# Designing a nanobody against a HalOD1 domain protein

The target is a HalOD1 output domain-containing protein from Halostella.

Target sequence: MNCLQSPNETADGDDLVVRIAERVAEADGVDPMALPPLAEVLDADLLERLLDSADTSVSVGFEYHGHTVVVCGEGEIQLK

Starting nanobody, numbered sequentially rather than by an antibody scheme: EVQLVESGGGLVQAGGSLRLSCVASGINVDQGDKAWYRQPPGNERDWVATILGPLWMLADSVKGRFTVSRDNAKNTLYLQMNSLEPEDTATYYCWDSSSQIWGQGTLVTVSS

This is the structural model for those sequences.
């Protein structure tokens, strides 16, 4: 799996949280507003700071609403 | 006294798998950052993986091959290493951020 395949993301961390919720909601077939808030799972500011401070050679992962979410330094989101 | 004890290292063929364990005492594995580092022979210690709360981080050189996890009931941190390559040969160390303590290390040798 290559995190470089989707470099179309120019948004900051606020858009990242929204994009994660939208991807998980789409996978589950629900409205994003029906998901538990991402803040209940992780510190979204911490996630953003880790990605901002790391070069593109780092991946960050976590579990959210039954999915393994992996975010690359360029903001690409992978679900498993 | 805070202690970290690594185990699970050994000799393995390229393409093989090993699981390293790091048993903590005097601290809980769910508190603070815990990390795996490795020191290849004759080289500096390199970061491999970190687990922090619900997040984990992996160096690009090991992503897709290694995973990091913990078992709070056993107070143990794990590094699952798959698809091992000779360049993964190193002494692997467990590290705790809150105490700044290193384990003694466990040697992994990957033969071609």
């Amino acid at each position: 799996m290559n995190c470089l395949q989707s470099p179309n993301e120019t948004a900051d961390g606020d858009d990242l949280v929204v994009r994660i919720a939208e991807r998980v909601a789409e996978a589950d077939g629900v409205d994003p507003m029906a998901l538990p808030p991402l803040a209940e799972v992780l510190d979204a500011d911490l996630l953003e700071r880790l990605l901002d401070s790391a070069d593109t050679s780092v991946s960050v992962g976590f579990e959210y609403h039954g999915h393994t979410v992996v975010v690359c330094g360029e903001g690409e989101i992978q679900l498993k | 006294e805070v202690q970290l004890v690594e185990s699970g290292g050994g000799l393995v063929q390229a393409g093989g798998s090993l699981r390293l364990s790091c048993v903590a005492s005097g601290i809980n594995v769910d508190q603070g950052d815990k990390a795996w580092y490795r020191q290849p022979p004759g080289n500096e210690r390199d970061w491999v993986a970190t687990i922090l709360g619900p997040l984990w981080m992996l160096a690009d050189s090991v992503k897709g091959r290694f995973t990091v996890s913990r078992d709070n009931a056993k107070n143990t941190l794990y590094l699952q290493m798959n698809s091992l390559e000779p360049e993964d040969t190193a002494t692997y160390y467990c590290w705790d951020s809150s105490s700044q303590i290193w384990g003694q290390g466990t040697l992994v040798t990957v033969s071609s």

All the structures and binding outcomes here are computed predictions, and none has been measured.

## CDR2 between the target's helices and strand

Trial 1 puts glutamine in place of Gly53 and asparagine in place of Pro54, both in the binder's CDR2 loop. Gly53 has no lasting contact with the target, while Pro54 rests against the target's Leu42. The pair comes out ahead of the starting design in the prediction and becomes the reference, the design that further mutations build on and are compared with.

Gln53 lies against target Leu46, Asn54 hydrogen-bonds to the backbone of target Val41, and binder Leu52 now reaches target Leu50. An amide can donate a hydrogen bond where proline cannot, which may help anchor the loop, though either mutation could be responsible.

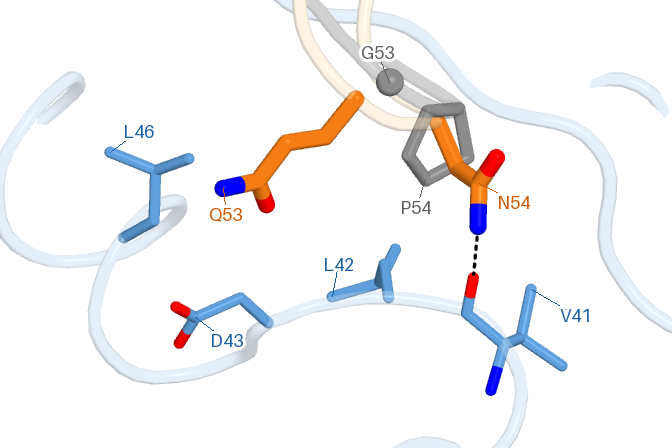
Asparagine in place of Pro54 and glutamine in place of Gly53, with old side chains gray, new ones orange, and target Val41, Leu42, Asp43 and Leu46 blue. The close-ups each come from a single predicted structure, whose polar contacts are dashed; the text counts only contacts that most of the models share.

Trial 2 tries histidine in place of Met57 and glutamine in place of Ala59. Met57 sits against the target's Leu50 and Val58, and Ala59 just grazes its Ser57. The variant is predicted to bind far more weakly, so the reference stands. It cannot be placed reliably on the target. A polar ring may suit the greasy patch poorly, or position 59 may lack room for glutamine.

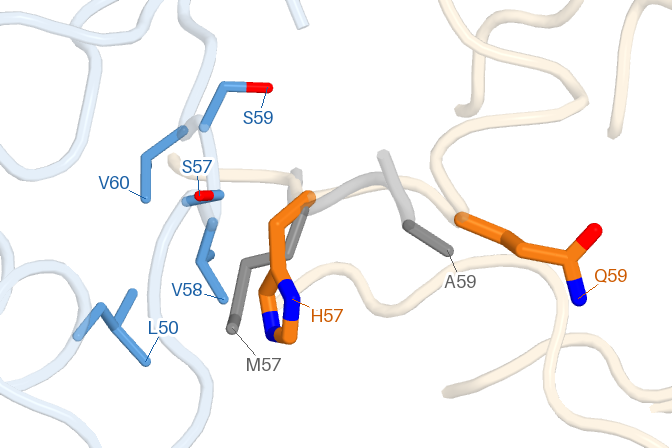
Histidine in place of Met57 and glutamine in place of Ala59, beside target Leu50 and Ser57 through Val60.

Trial 3 brings methionine in place of Leu55 and valine in place of Met57. Leu55 nestles among target Leu42, Leu46, Leu47, Val60 and Phe62, while Met57 meets target Leu50 and Val58. Together the mutations are predicted to strengthen binding, and both join the reference.

Met55 keeps the leucine's partners, and Val57 adds target Val60 to those of the methionine it replaces. Valine favors an extended backbone, which plausibly suits a segment lying along a target strand, and flexible methionine may mold itself to the hydrophobic cluster.

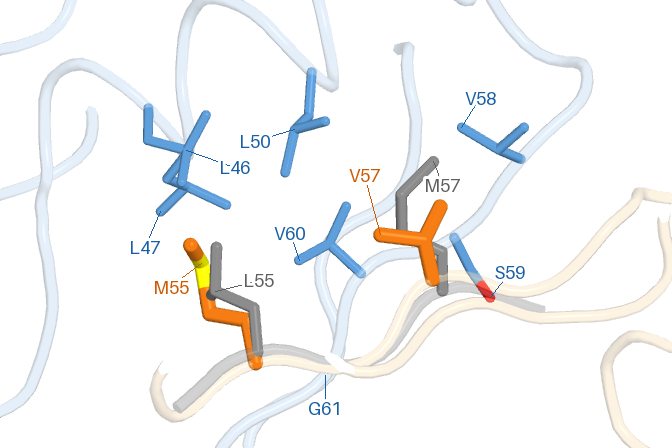
Methionine in place of Leu55 and valine in place of Met57, with target Leu46, Leu47, Leu50, Val58 and Val60.

## Along the edge of the target's sheet

Trial 4 has arginine in place of Trp56 and tryptophan in place of Leu58. The old residues form backbone hydrogen bonds with target Gly61 and Ser59 respectively, and Trp56 also leans on target Gly61 and Val70. Predicted binding is about the same, and the reference is kept.

Both backbone bonds survive. Arg56 forms a salt bridge with target Glu63, and Trp58 covers target Ser59, Val60, Gly61 and Val70. Binder Met55 loses touch with target Phe62, however, which may offset those gains.

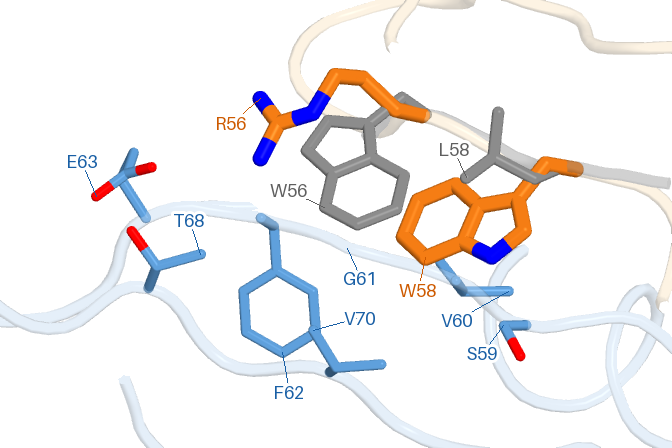
Arginine in place of Trp56 and tryptophan in place of Leu58, over target Ser59 through Glu63, Thr68 and Val70.

In trial 5, the binder gets tyrosine in place of Asn54 and threonine in place of Val57. Asn54 bonds to the backbone of target Val41, and Val57 fits against target Leu50, Val58 and Val60. This design falls far behind in the prediction and is dropped. No dependable binding geometry emerges. Threonine is shaped like valine but would bring a hydroxyl into a nonpolar spot, while tyrosine probably cannot reproduce the short amide's hydrogen bond.

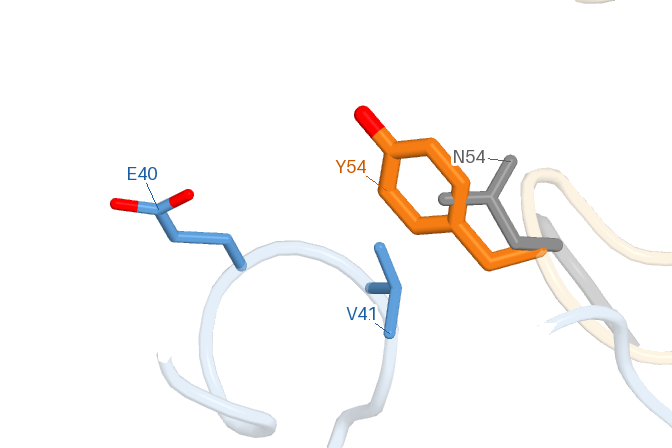
Tyrosine in place of Asn54, near target Glu40 and Val41.

Trial 6 uses leucine in place of both Trp56 and Val57. Trp56 contacts target Gly61 and Val70, and Val57 occupies the patch formed by target Leu50, Val58 and Val60. The mutations are predicted to weaken binding sharply, and neither is kept. The complex is too uncertain to read contacts from, but being hydrophobic is apparently not enough here. Leucine branches farther from the backbone than valine and may fit badly, though losing the tryptophan could also contribute.

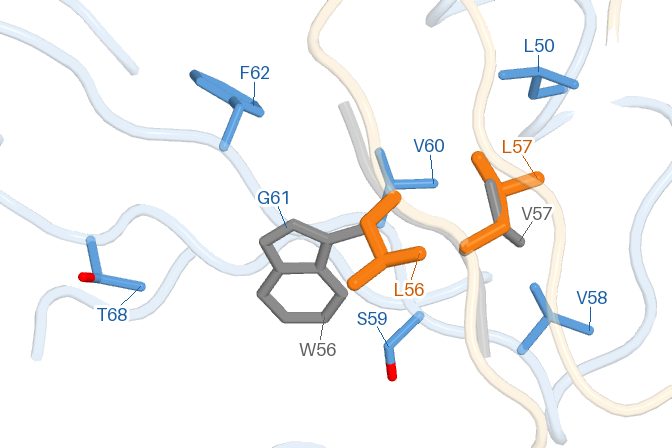
Leucine in place of Trp56 and of Val57, with target Leu50, Val58 through Phe62, and Thr68.

Trial 7 tests isoleucine in place of Leu52 and methionine in place of Trp56. Leu52 touches Leu46 and Leu50 on a target helix, while Trp56 lies over target Gly61 and Val70. The prediction comes out roughly level, leaving the reference as it is. Ile52 retains only target Leu50, and Met56 only target Gly61, backbone bond included. The lost contacts seem to matter little when these nonpolar substitutes stand in.

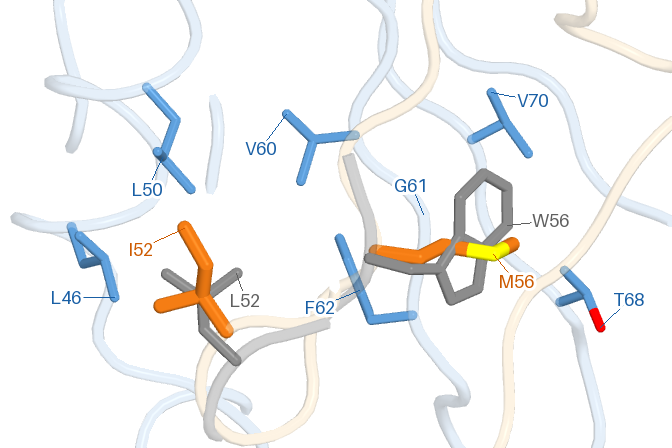
Methionine in place of Trp56 and isoleucine in place of Leu52, with target Leu46, Leu50, Gly61 and Val70.

Trial 8 puts valine in place of Trp56 and glycine in place of Leu58, the residues whose backbones pair with target Gly61 and Ser59. The variant is predicted to bind more weakly and is set aside. Both backbone bonds remain, but Val56 lacks the tryptophan's packing against target Gly61 and Val70, and binder Leu52 slips off target Leu46. The smaller side chains probably cover too little of the sheet, and glycine may also loosen the binder's strand.

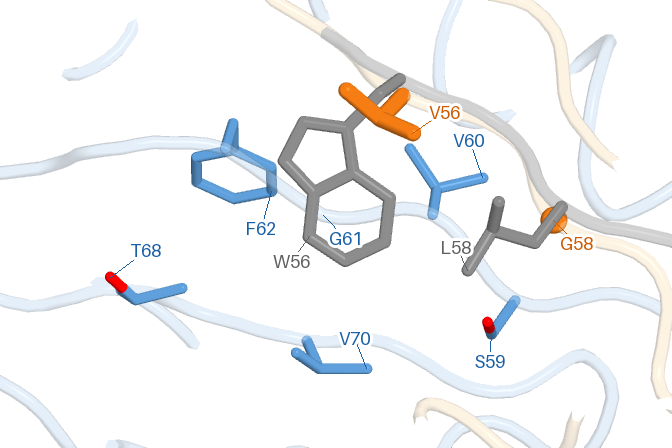
Valine in place of Trp56 and glycine in place of Leu58, beside target Ser59 through Phe62, Thr68 and Val70.

Trial 9 introduces tyrosine in place of Gln53 and methionine in place of Val57. In this reference, Gln53 only brushes target Asp43 and Leu46, while Val57 holds target Leu50, Val58 and Val60. The pair comes out behind in the prediction and is not carried forward.

Tyr53 finds no stable partner, and Met57 misses target Val60. Target Leu42 trades binder Met55 for Asn54, and binder Leu52 loses target Leu46. As in trial 3, valine looks the better fit at 57, though neither trial isolates it.

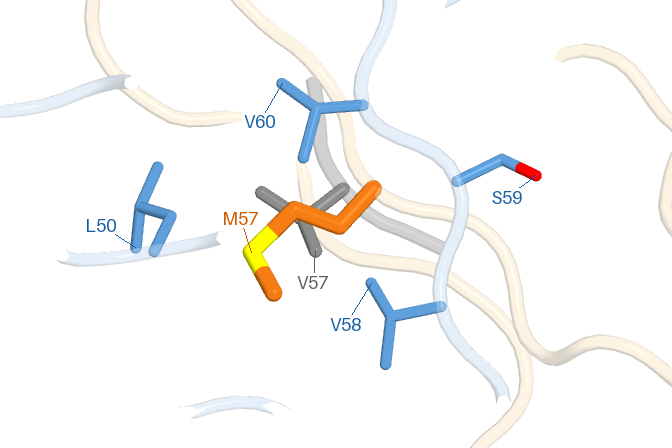
Methionine in place of Val57, against target Leu50, Val58, Ser59 and Val60.

## Around the target's Ser57 and Ser59

Trial 10 combines tyrosine in place of Leu58 with threonine in place of Ser99, in CDR3. Leu58 pairs with target Ser59 through its backbone, and Ser99 makes no consistent contact. Predicted binding weakens, so the reference holds. Tyr58 keeps the backbone bond without adding any packing, and Thr99 stays unengaged. The contacts do not explain the loss.

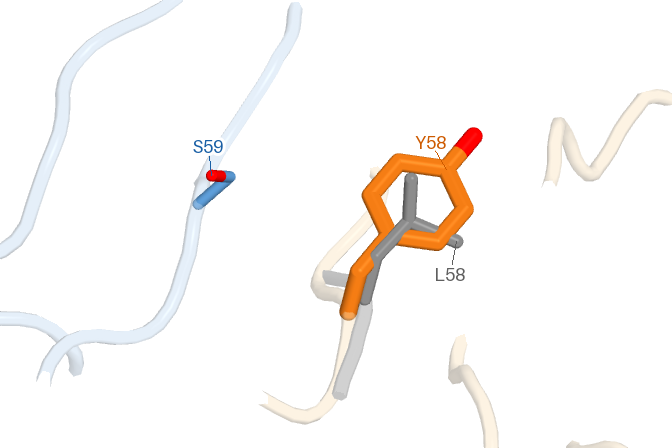
Tyrosine in place of Leu58, next to target Ser59.

Trial 11 has proline in place of both Leu58 and Ala59. Leu58 supplies the backbone bond to target Ser59, and Ala59 lightly touches target Ser57. This variant is predicted to bind much more weakly and is discarded. It settles into no convincing position on the target. Proline lacks a backbone NH and restricts the chain's shape, so two in a row would likely disrupt the strand pairing.

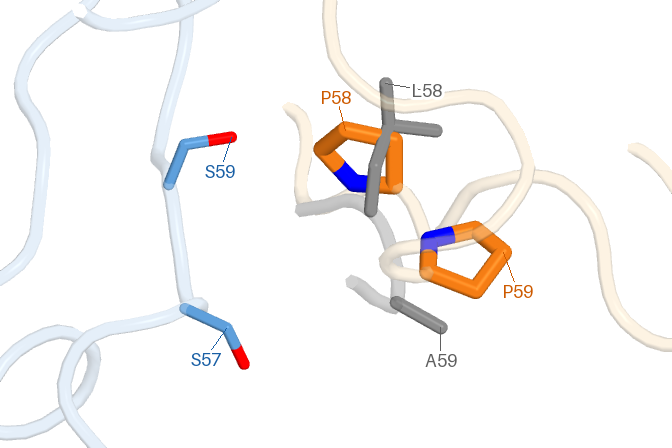
Proline in place of Leu58 and of Ala59, near target Ser57 and Ser59.

Trial 12 tries leucine in place of Asn28, in CDR1, and glycine in place of Ala59. Asn28 has no regular partner on the target, and Ala59 skims target Ser57. The design comes out ahead in the prediction and takes over as the reference.

Leu28 likewise makes no lasting contact, and Gly59 still only skims target Ser57, but binder Lys63 now rests on target Ser59. Glycine may let the chain relax at the end of the paired segment, although an indirect effect of Leu28 cannot be excluded.

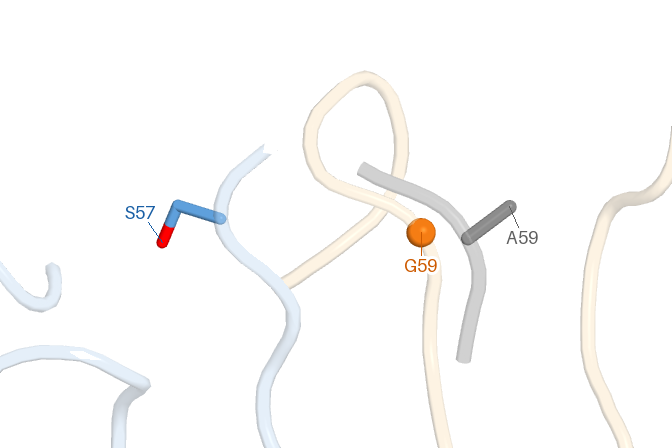
Glycine in place of Ala59, beside target Ser57.

Trial 13 brings aspartate in place of Asn54 and histidine in place of Leu58. The old residues hydrogen-bond to the target backbone at Val41 and Ser59 respectively. The mutations are predicted to weaken binding and are left out.

Asp54 makes only glancing contact with target Val41, Gly61 and Phe62. His58 keeps the backbone bond and leans on target Ser59, which binder Lys63 no longer does. The lost bond to target Val41 is a plausible cause, since charged aspartate cannot donate a hydrogen bond as asparagine can.

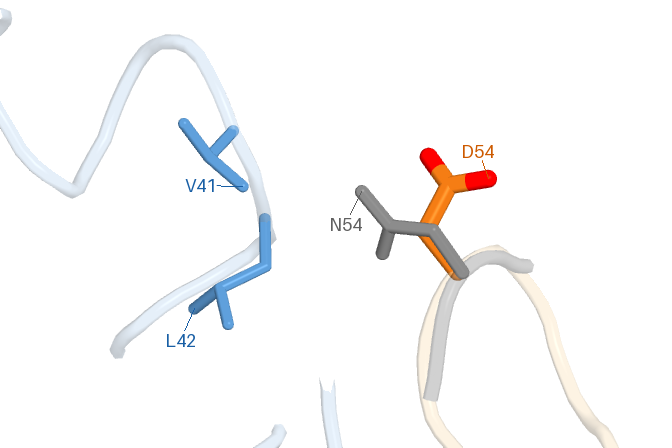
Aspartate in place of Asn54, near target Val41 and Leu42.

## The sheet face, the hydrophobic cluster and the periphery

Trial 14 returns to arginine in place of Trp56 and tryptophan in place of Leu58, now alongside Leu28 and Gly59. Here Trp56 lies against target Gly61, Phe62 and Thr68, and both old residues make their usual backbone bonds. The variant is predicted to bind more tightly and becomes the new reference.

With the backbone bonds intact, Arg56 again forms a salt bridge to target Glu63, and Trp58 spreads over target Ser59, Val60, Gly61 and Val70. Having no side chain, target Gly61 probably leaves a good shelf for a flat ring. Binder Lys63 lets go of target Ser59, but unlike in trial 4, binder Met55 keeps target Phe62. The pair's value seems to depend on its background, perhaps on the neighboring Gly59.

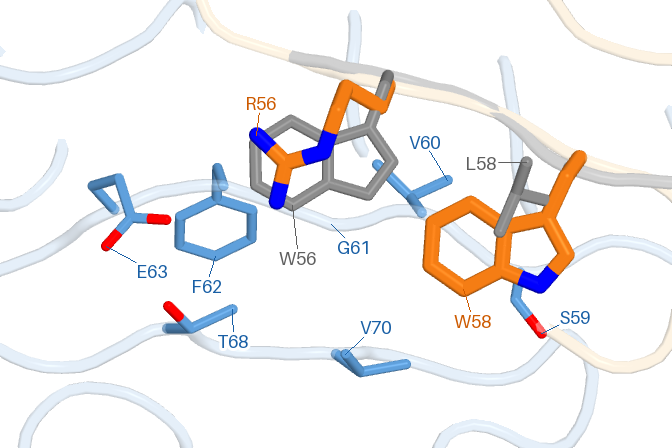
Arginine in place of Trp56 and tryptophan in place of Leu58, with target Ser59 through Glu63, Thr68 and Val70.

Trial 15 puts glutamine in place of Met55 and glycine in place of Val57. Met55 is surrounded by target Leu42, Leu46, Leu47, Leu50, Val60 and Phe62, and Val57 adjoins target Leu50, Val58 and Val60. The design lands far behind in the prediction, and the reference stays. There is no trustworthy model of this complex. Burying a polar amide and removing the side chain nearby would probably undo the hydrophobic core of the interface.

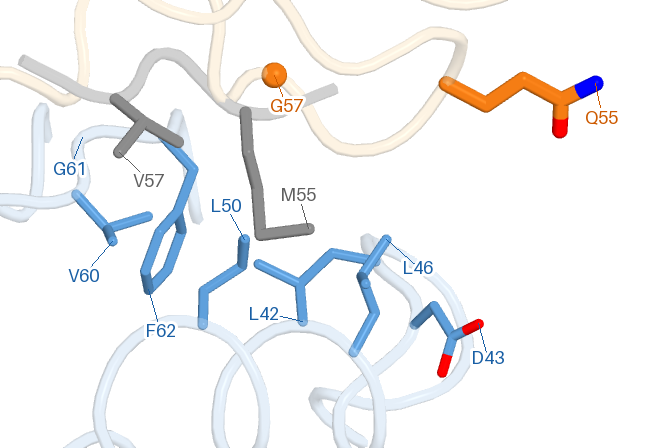
Glutamine in place of Met55 and glycine in place of Val57, laid onto the earlier design's pose, with target Leu42, Leu46, Leu50, Val60 and Phe62.

Trial 16 tests glutamate in place of Ser98 and threonine in place of Ser99, CDR3 positions with no persistent target contact. Predicted binding is essentially unchanged, and the mutations are not adopted. Neither new residue engages the target, which likely explains the indifference, although binder Arg56 picks up some packing against target Gly61.

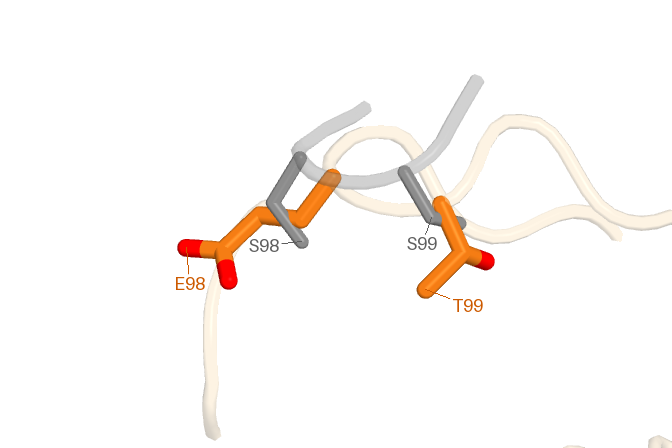
Glutamate in place of Ser98 and threonine in place of Ser99, with no target residue near enough to draw.

Trial 17 uses tryptophan in place of Arg56 and alanine in place of Gly59. Arg56 has its backbone bond to target Gly61 and its salt bridge to target Glu63, while Gly59 brushes target Ser57 and Val58. The pair is predicted to weaken binding greatly, and the reference is retained.

Trp56 keeps the backbone bond and lies against target Gly61, Phe62 and Glu63, but the salt bridge is gone. Ala59 grazes target Ser57. Earlier references carry both residues, so the large drop suggests that they sit poorly with Trp58, something the contacts alone do not show.

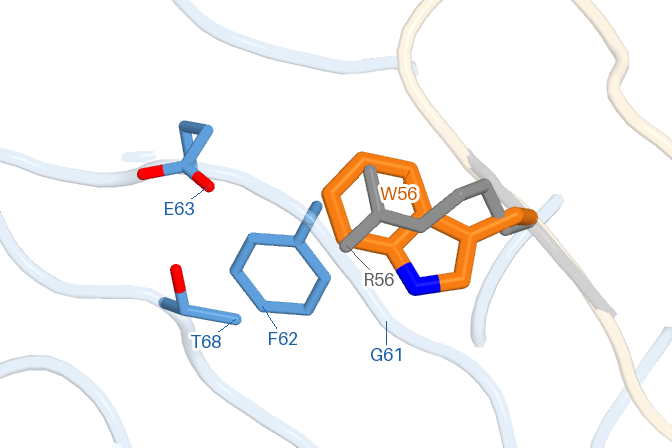
Tryptophan in place of Arg56, beside target Gly61, Phe62, Glu63 and Thr68.

## The whole interface

The best design overall comes from trial 14. It is far ahead of the start in the prediction, with moderate confidence in its modelled interface, and carries the new residues Leu28, Gln53, Asn54, Met55, Arg56, Val57, Trp58 and Gly59.

Final sequence: EVQLVESGGGLVQAGGSLRLSCVASGILVDQGDKAWYRQPPGNERDWVATILQNMRVWGDSVKGRFTVSRDNAKNTLYLQMNSLEPEDTATYYCWDSSSQIWGQGTLVTVSS

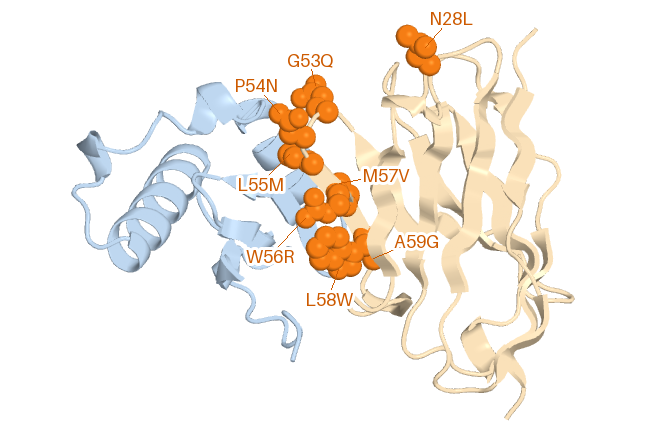
The final complex, with the target pale blue, the binder pale orange and the side chains that differ from the start as orange spheres.

The predictions favor a binder whose CDR2 runs along the target's sheet like an extra strand. The backbones of binder residues 56, 58 and 60 bond to target Gly61, Ser59 and Ser57 respectively. Nonpolar side chains fill the space between that target strand and the neighboring helix, with binder Met55 and the compact Val57 at the center, supported by Leu52 and framework Trp47.

Around this core, the predictions favor a hydrogen-bond donor such as asparagine at binder position 54, arginine at 56 to meet target Glu63, and tryptophan at 58 to cover the sheet. That last pair shows a benefit only with Gly59 and Leu28 present. CDR1 and CDR3 form no steady contacts in the final model.

Because the mutations come in pairs, what to avoid is an inference. The predictions disfavor designs with polar residues at binder position 55 or 57, leucine or glycine at 57, aspartate or tyrosine at 54, small side chains at both 56 and 58, or prolines at 58 and 59.